A phenylalanine in a surface loop of fibroblast growth factor, next to a proline, gives this site its character: the pair forms a hydrophobic patch with charged residues around it. A 92-residue helical minibinder is modelled against this patch. All structures here are computed, and every verdict on binding is a prediction from the modelled interface, not a measurement.

Target sequence: MGWKLMSNPILSQLPVAAQPKEAAVQSGAGDYLLGIKRLRRLYCNVGIGFHLQVLPDGRIGGVHADTSDSLLELSPVERGVVSIFGVASRFFVAMSSKGKLYGSPFFTEECKFKEILLPNNYNAYECYRYPGMFIALSKNGKTKKGSRVSPTMKVTHFLPRL

Starting binder: QSVVEQFVDVFKRIFADKGIDFNVDSIYLAEFASMSELELYKFATRALATALEVMKEEGNASEEKIKEIMKIIKKFKKKAEKLEKEEEKEKQ

Backbone model:
């Protein structure tokens, strides 16, 4: 299946004008099948509960409150693949070859994440460039190296919310 | 060469050893063009510092390249500090 939002036949049939239509449609007609941008907070239910945040210096972390830095724009970039952008900080969430989460001022291949729906209705976010590595927050609200976690661990489970 | 172009060039040099190709979206460049020079130098300094730390951790860049990039980031920081002082004088 591609993902629920991305595989919805009604959404895939919408004309390009009815979806995000920035000049960033680089791959041409294929992009109209990707879906739409979403404004979400990504909630990870570990410790006291933390939302993924992108700080003004490009560091990635977790925060319990609904801060401006935890408001993220999820944009489809390929089927089942999203970019995650900090609306306030203006950084993309990225993952290095060593599994370090960081903020990138530019969209690169390290900013692509497979959005995987899990049986508990949370999502896991797998680094597209380096498969097998996942976005994760610890019970202390700090990031965990993506190479040291798996999608069976709650630290990789994020609930997209408004 | 504009500040935005310098910023993009340094970022590309930081990531050159990763074999990662990327394009800077023209819409994204327009966003940077709407920033004041002070705002842009401050943003670029923070962004490049974070990118440099990632490059160091990955261990693929030579010590010479790291020093060269650090020197450029320091120049950006100094330009931001200079502009900030000029802005304060204009308000007095």
């Amino acid at each position: 299946m591609g993902w629920k939002l991305m595989s919805n036949p009604i959404l895939s049939q919408l004309p390009v004008a009815a979806q995000p239509k920035e000049a960033a449609v680089q791959s041409g007609a294929g992009d109209y099948l990707l879906g739409i941008k979403r404004l979400r907070r990504l909630y990870c239910n570990v410790g006291i509960g933390f939302h993924l945040q992108v700080l003004p210096d490009g560091r990635i972390g977790g925060v319990h409150a609904d801060t401006s830095d935890s408001l993220l724009e999820l944009s489809p970039v390929e089927r089942g693949v999203v970019s995650i952008f900090g609306v306030a900080s203006r950084f993309f969430v990225a993952m290095s070859s060593k599994g370090k989460l960081y903020g990138s001022p530019f969209f690169t291949e390290e900013c692509k994440f497979k959005e995987i729906l899990l049986p508990n209705n949370y999502n896991a976010y797998e680094c597209y460039r380096y498969p097998g590595m996942f976005i994760a927050l610890s019970k202390n609200g700090k990031t965990k190296k993506g190479s040291r976690v798996s999608p069976t661990m709650k630290v990789t489970h994020f609930l997209p919310r408004l | 060469q504009s500040v935005v172009e310098q910023f993009v060039d340094v970022f590309k040099r930081i990531f050159a050893d990763k074999g990662i190709d990327f394009n800077v979206d023209s819409i994204y460049l327009a966003e940077f063009a709407s920033m004041s020079e002070l705002e842009l130098y401050k943003f670029a300094t923070r962004a490049l510092a974070t990118a440099l730390e990632v490059m160091k951790e990955e261990g693929n860049a030579s010590e010479e390249k790291i020093k060269e990039i650090m020197k450029i980031i320091k120049k950006f920081k100094k330009k931001a500090e200079k502009l900030e002082k000029e802005e304060e004088k204009e308000k007095q």

In the starting model, binder Phe7, Phe11, Tyr28 and Phe32 gather around the target's Pro105–Phe106 loop. Binder helix 3 runs past target Phe91 and Tyr102, while binder Lys18, Glu31 and Glu57 form salt bridges with target Glu110, Arg90 and Lys145, respectively. Each variant is compared with the parent, the best design so far. Mutations are always in the binder.

## Variant 1

Asp21→His + Val24→Glu + Ala47→Ser ranks worse than the starting design. Glu24 gives up valine's packing on target Phe106, and Ser47 keeps target Pro105 but loses Phe91. Position 21 makes no steady contact either way. The pose shifts, and binder Tyr28 loses its hydrogen bond to the target's Pro105 backbone. Added polarity beside the hydrophobic patch is a plausible cause.

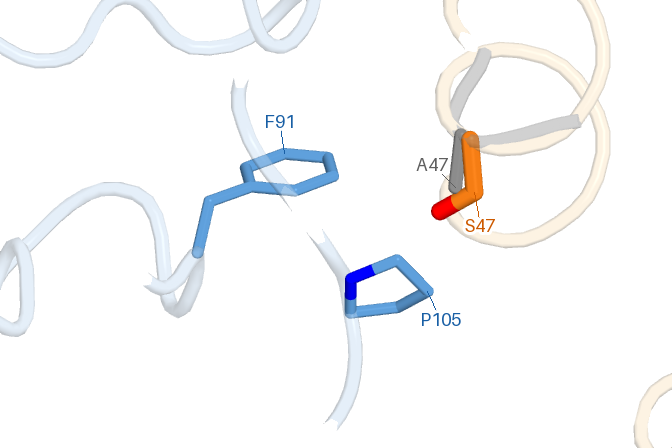
Ala47→Ser near target Phe91 and Pro105, with the old side chain in gray, the new one in orange and target residues in blue. Only one of the repeated predictions is pictured each time, with dashes for its possible hydrogen bonds; some don't hold up in repeat predictions, and the text doesn't count them.

## Variant 2

With Phe15→Ala + Ile27→Lys + Ala47→Phe, the modelled interface deteriorates sharply. Ala15 cannot reach target Tyr102 as the phenylalanine does. Phe47 touches the same target residues as alanine, Phe91 and Pro105, so its bulk gains no new partner. Position 27 stays off the interface. Lost packing or crowding could be responsible.

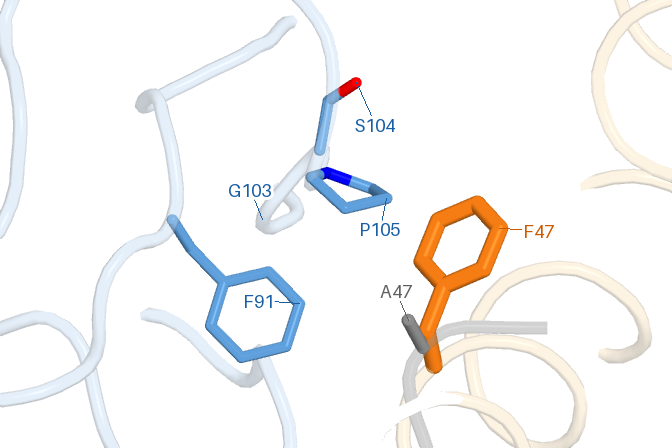
Ala47→Phe beside target Phe91, Gly103, Ser104 and Pro105.

## Variant 3

Phe7→Val + Lys18→Arg + Ile27→Glu ranks far worse. Val7 holds target Phe106 but loses Pro105, and Arg18 only grazes target Glu110, where lysine makes a salt bridge. Glu27 has no steady partner. Binder Phe15, Ala47 and Val54 also lose packing, which suggests a broad loosening that small gains elsewhere do not offset.

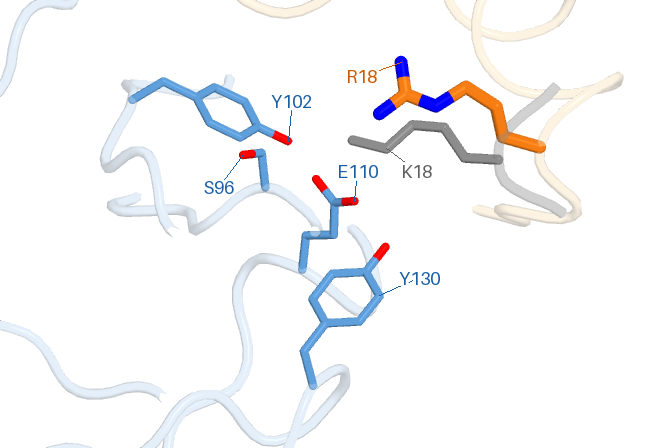
Lys18→Arg with target Ser96, Tyr102, Glu110 and Tyr130.

## Variant 4

Ile27→Val + Phe32→Asn + Phe43→Tyr + Glu58→Arg falls far below the parent. The model cannot place this binder reliably, so only the parent's contacts offer clues. There, Phe32 rests on target Phe106, Phe43 covers target Arg90, Phe91 and Pro105, and Glu58 hydrogen-bonds to target Ser97. A small polar asparagine seems a poor substitute for a ring against Phe106.

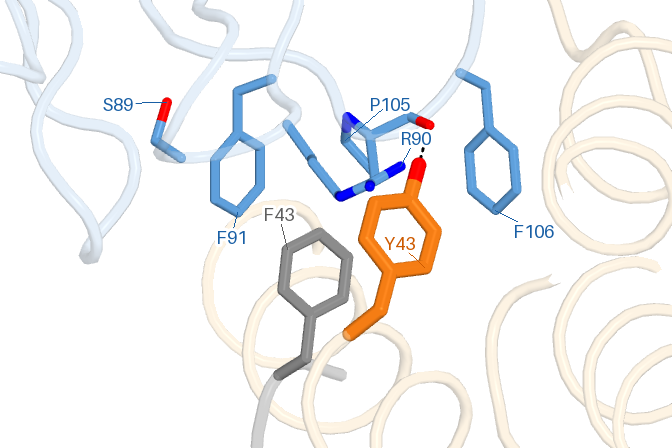
Phe43→Tyr near target Arg90, Phe91, Pro105 and Phe106.

## Variant 5

The ranking drops steeply for Lys18→Phe + Tyr28→Leu + Glu31→Lys, and no dependable pose emerges. The mutations remove the binder's salt-bridge partners for target Glu110 and Arg90, along with the tyrosine that hydrogen-bonds to the backbone of target Arg90 and Pro105. Losing these polar anchors together may be too much.

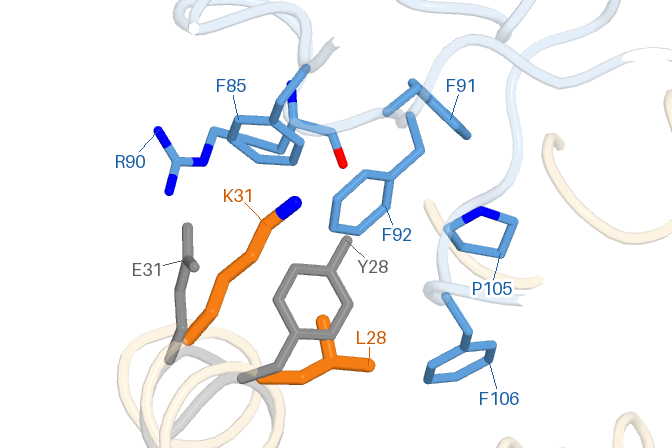
Tyr28→Leu and Glu31→Lys laid onto the parent's pose, near target Arg90, Phe91, Pro105 and Phe106.

## Variant 6

Phe7→Leu + Val8→Trp + Lys18→His + Glu57→Arg also ranks far worse, with the binding geometry unresolved. In the parent, positions 7 and 8 both pack on target Phe106, where tryptophan may fit poorly. Histidine is an unreliable cation for target Glu110, and Arg57 would bring positive charge up to target Lys100 and Lys145.

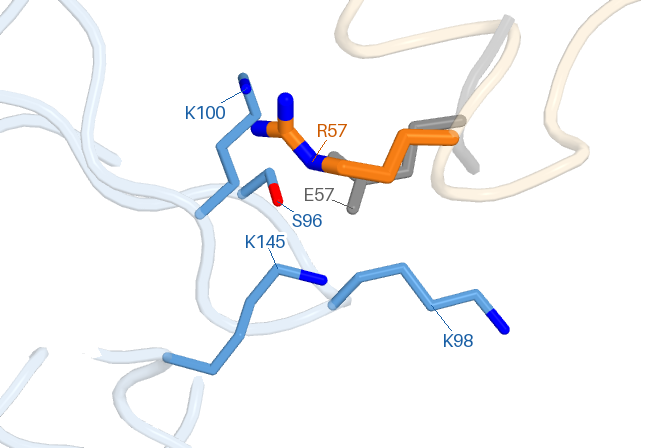
Glu57→Arg laid onto the parent's pose, near target Lys98, Lys100 and Lys145.

## Variant 7

Phe22→Ile + Glu31→Arg + Ala47→Gln + Glu57→Asp ranks about level with the parent, which is retained. Ile22 adds target Phe106 to its packing on Thr108. Arg31 trades the salt bridge with target Arg90 for hydrogen bonds to the Ser89 and Arg90 backbone, despite the like charge. Gln47 leaves target Pro105 but bonds to the target's Asp57 backbone. Binder Asp57 preserves glutamate's contacts. With binder Phe7, Val8 and Phe15 shedding some packing, gains and losses appear to cancel.

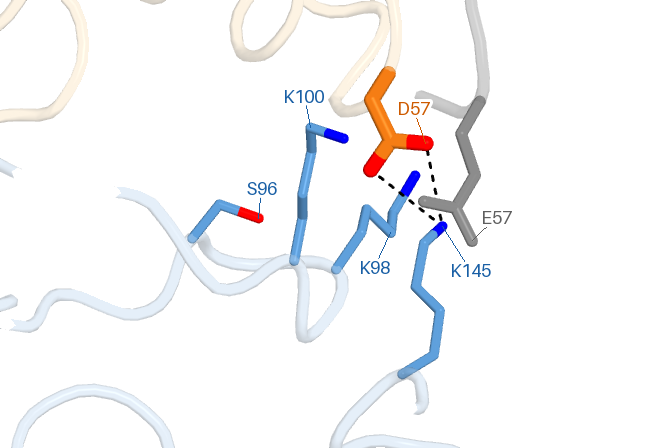
Glu57→Asp near target Lys98, Lys100 and Lys145.

## Variant 8

For Phe11→Tyr + Phe32→Ala + Val54→Met + Glu58→His, the ranking is far worse and the pose too uncertain to interpret. Alanine removes a ring from target Phe106, while Tyr11 brings a hydroxyl toward the same nonpolar patch. Met54 lengthens the side chain facing target Lys100 and Tyr102, and His58 replaces the carboxylate by target Ser97. Any of these could contribute.

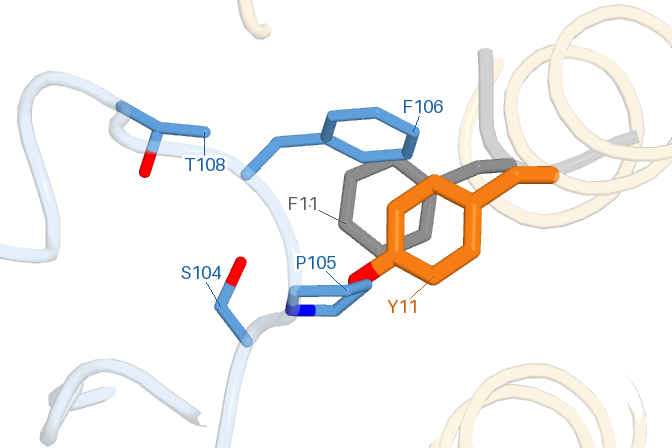
Phe11→Tyr beside target Ser104, Pro105, Phe106 and Thr108.

## Variant 9

The modelled interface deteriorates badly with Phe15→Val + Val24→Trp + Glu57→Asp + Glu58→Ile, leaving no trustworthy pose. Asp57 keeps its contacts in variant 7, so suspicion falls on the others. Val15 may be too short for target Tyr102, Trp24 may crowd target Phe106, and an isoleucine side chain cannot hydrogen-bond to target Ser97.

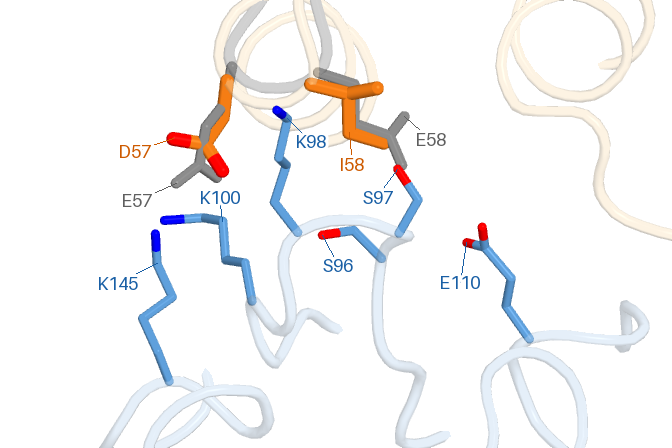
Glu58→Ile and Glu57→Asp laid onto the parent's pose, near target Ser97, Lys100, Glu110 and Lys145.

## Variant 10

Lys18→Arg + Tyr28→Met + Phe32→Tyr + Thr50→Gln ranks better and becomes the parent. Met28 gives up tyrosine's contacts and packs on target Phe92. Tyr32 now supplies the hydrogen bond to the target's Pro105 backbone while keeping a ring on Phe106. Gln50 exchanges a bond to the target's Asp57 backbone for packing on Gly58, Arg59 and Tyr102, and Arg18 maintains the bridge to target Glu110.

Binder Glu57 and Glu58 also gain polar contacts. Wider coverage with the backbone bond preserved may explain the gain, though no mutation is isolated.

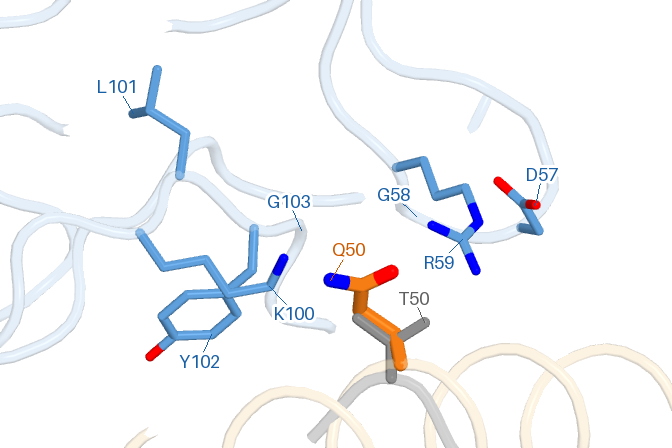
Thr50→Gln among target Asp57, Gly58, Arg59, Tyr102 and Gly103.

## Variant 11

Against the new parent, Arg18→Glu + Val24→Tyr + Phe43→Asp ranks far worse, and the model settles on no convincing pose. Glu18 would face the like charge of target Glu110. Asp43 puts a carboxylate where a ring covers target Phe91 and Pro105, probably at a desolvation cost, and Tyr24 adds bulk by target Phe106.

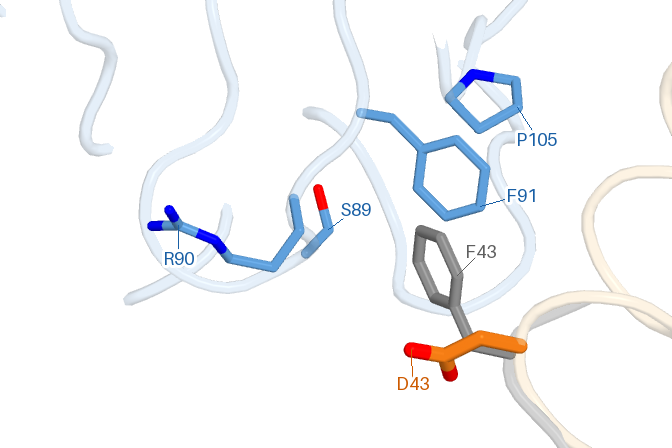
Phe43→Asp laid onto the parent's pose, near target Arg90, Phe91 and Pro105.

## Variant 12

Arg18→Lys + Arg46→Tyr + Glu53→Arg leaves the ranking essentially unchanged, and the parent stays. Lys18 still bridges to target Glu110. Tyr46 packs on target Asp57 but drops the bond to the Pro56 backbone. Arg53 replaces a salt bridge to target Arg59 with packing, and sits near the like charges of target Arg59 and Lys100. The contacts do not explain why this costs so little.

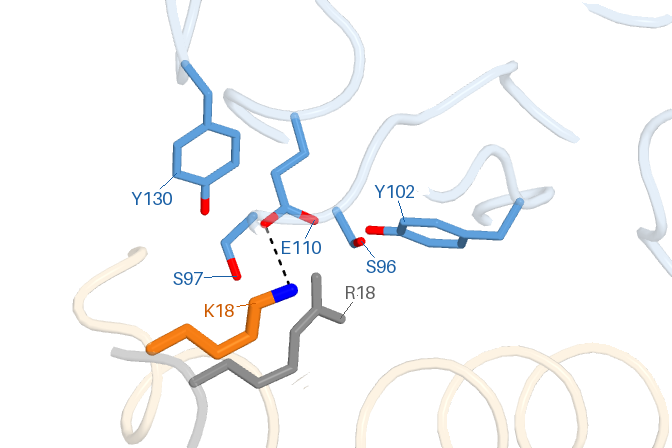
Arg18→Lys with target Tyr102, Glu110 and Tyr130.

## Variant 13

The modelled interface deteriorates with Val8→Tyr + Val24→Phe + Glu58→Lys. Tyr8 stays on target Phe106, while Phe24 moves off it to target Val77, Phe92 and Phe107. Lys58 merely brushes the target's Ser96–Lys98 stretch, where glutamate makes hydrogen bonds. Binder Ile20 and Phe22 lose their packing on target Glu110 and Thr108, respectively. The new hydrophobic contacts apparently fail to compensate.

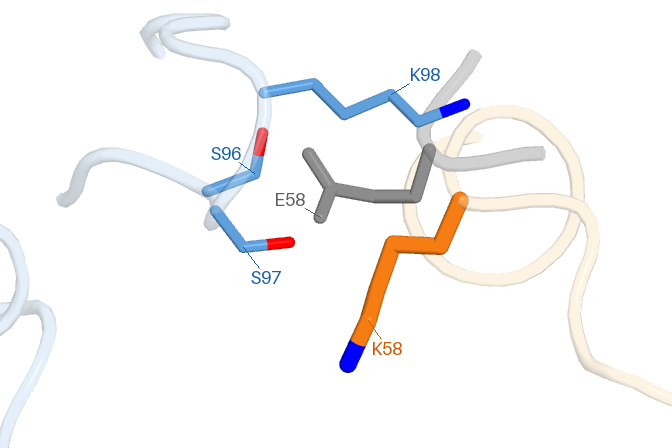
Glu58→Lys beside target Ser96, Ser97 and Lys98.

## Variant 14

Val8→Leu + Ile20→Asn + Val24→Leu ranks below the parent. Leu8 keeps target Phe106, but Leu24 has no steady contact despite being larger than valine. Asn20 gains a hydrogen bond to target Arg129 and gives up packing on Thr108 and Glu110. An exposed hydrogen bond, competing with water, may be poor payment for the lost packing.

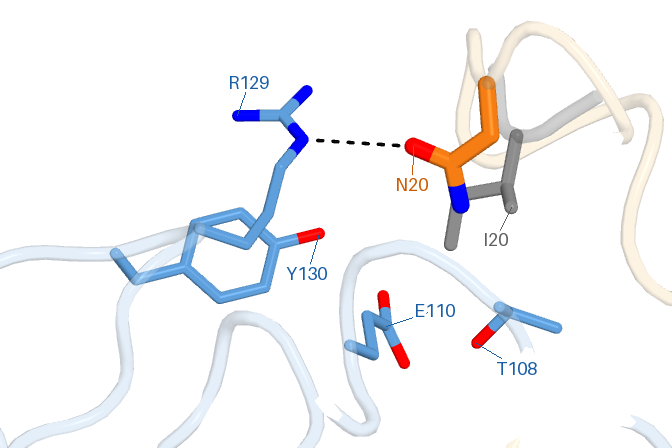
Ile20→Asn near target Thr108, Glu110, Arg129 and Tyr130.

## Variant 15

Phe11→Gly + Phe22→Leu + Phe43→Ile + Arg46→Lys ranks worse. Gly11 all but loses the target's Pro105–Phe106 patch and may destabilize helix 1. Leu22 keeps target Phe106 but not Thr108, Ile43 makes no steady contact, and Lys46 loses the bond to the target's Pro56 backbone. Binder Glu57 also parts from target Lys145. Thinner aromatic cover is a likely cause.

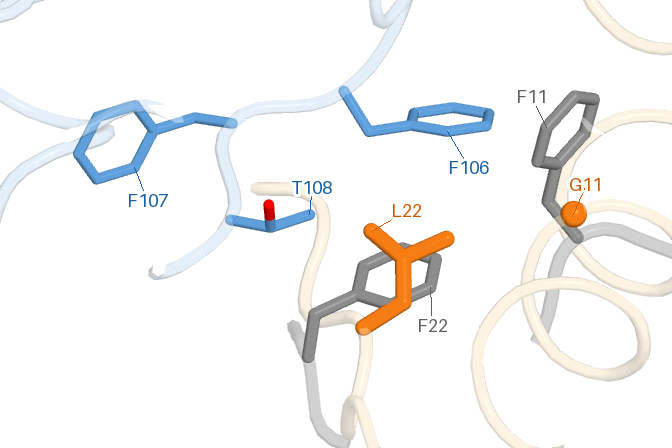
Phe22→Leu and Phe11→Gly near target Phe106, Phe107 and Thr108, with the parent laid onto the new pose.

## Variant 16

A large drop in rank follows Phe7→Ala + Phe43→Ile + Val54→Asn + Glu57→Lys, and the binder's placement is uncertain. The first two mutations strip rings from around target Pro105. Asn54 puts a polar group against target Tyr102, and Lys57 would turn attraction to target Lys100 and Lys145 into repulsion.

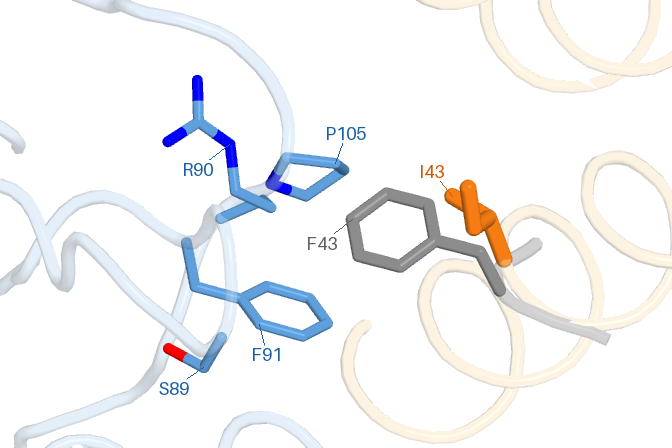
Phe43→Ile laid onto the parent's pose, near target Arg90, Phe91 and Pro105.

## Variant 17

With Ala16→Lys + Phe43→His + Glu57→Asp, the modelled interface improves, and this variant becomes the parent. His43 loses target Pro105 but still packs on Arg90 and Phe91, and adds a hydrogen bond to the Arg90 backbone. Binder Asp57 keeps the bridge to target Lys145, while binder Glu53 takes over the one to Lys100. Position 16 has no steady contact.

Binder Met28 gains target Phe106, though Arg46, Gln50 and Glu58 each lose some contact. A ring that both packs and donates a hydrogen bond may suit position 43, but the credit belongs to the set.

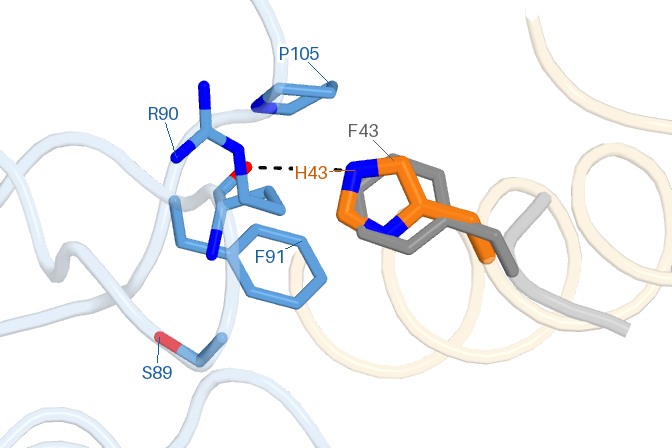
Phe43→His beside target Ser89, Arg90, Phe91 and Pro105.

## Variant 18

Phe15→Thr + Ile20→His + Ala47→Phe + Asp57→His ranks far worse and yields no reliable pose. In this parent, Phe15 and Ile20 both pack on target Thr108, and their replacements are more polar. His57 removes the charge paired with target Lys145. Phe47 again accompanies a large drop, consistent with crowding near target Phe91 and Pro105.

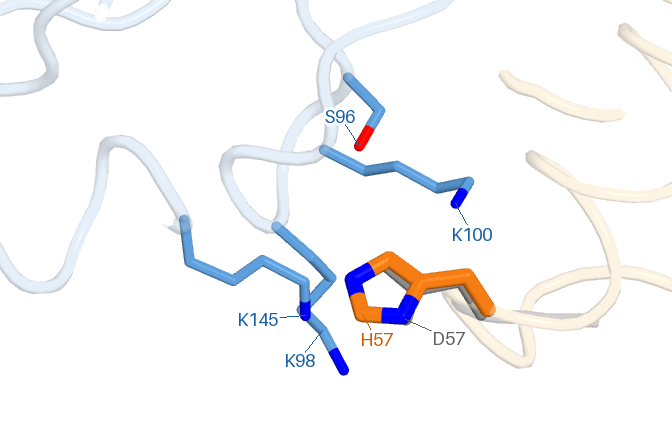
Asp57→His laid onto the parent's pose, near target Lys98, Lys100 and Lys145.

## The resulting design

Variant 17 is the best overall. It ranks far better than the start and has a confidently predicted interface. It carries Ala16→Lys + Lys18→Arg + Tyr28→Met + Phe32→Tyr + Phe43→His + Thr50→Gln + Glu57→Asp.

Final binder: QSVVEQFVDVFKRIFKDRGIDFNVDSIMLAEYASMSELELYKHATRALAQALEVMKDEGNASEEKIKEIMKIIKKFKKKAEKLEKEEEKEKQ

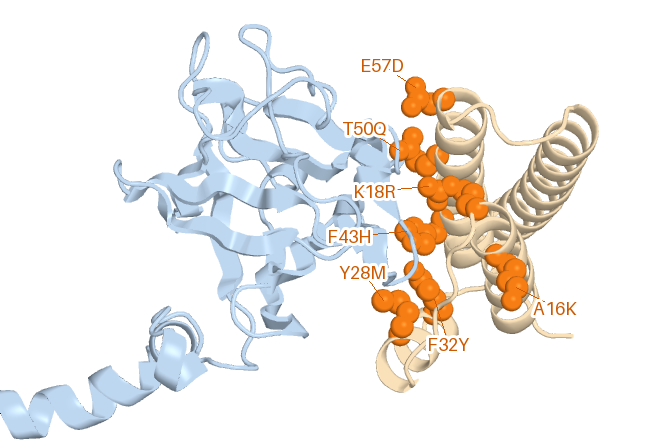
The whole final complex, with the target in pale blue, the binder in pale orange and side chains that differ from the start as orange spheres.

## What the target wants

The predictions favor a hydrophobic enclosure for target Pro105 and Phe106, built from binder Phe7, Phe11, Phe22 and Met28, with compact valines at 8 and 24. Binder Phe15 and Ile20 extend it over target Thr108. They also favor rings that bond to the target backbone: Tyr32 to Pro105 and His43 to Arg90. Along helix 3, Ala47 fits against target Phe91, Gln50 packs on target Gly58 and Arg59 and bonds to the Gly103 backbone, and Val54 rests on target Tyr102.

At the rim, the models prefer lysine or arginine at binder position 18 for target Glu110, an acid at 57 for target Lys145, and Glu58 for hydrogen bonds around target Ser97. Binder Glu31 and Glu53 form salt bridges too, but each can become arginine in a variant that holds its rank.

Since every variant combines mutations, the cautions are inferences. The predictions argue against shrinking the phenylalanines at binder positions 7, 11 and 15, losing the ring at 32 or 43, placing phenylalanine at 47, enlarging Val24, replacing Glu58, or giving up the complementary charges at 18 and 57.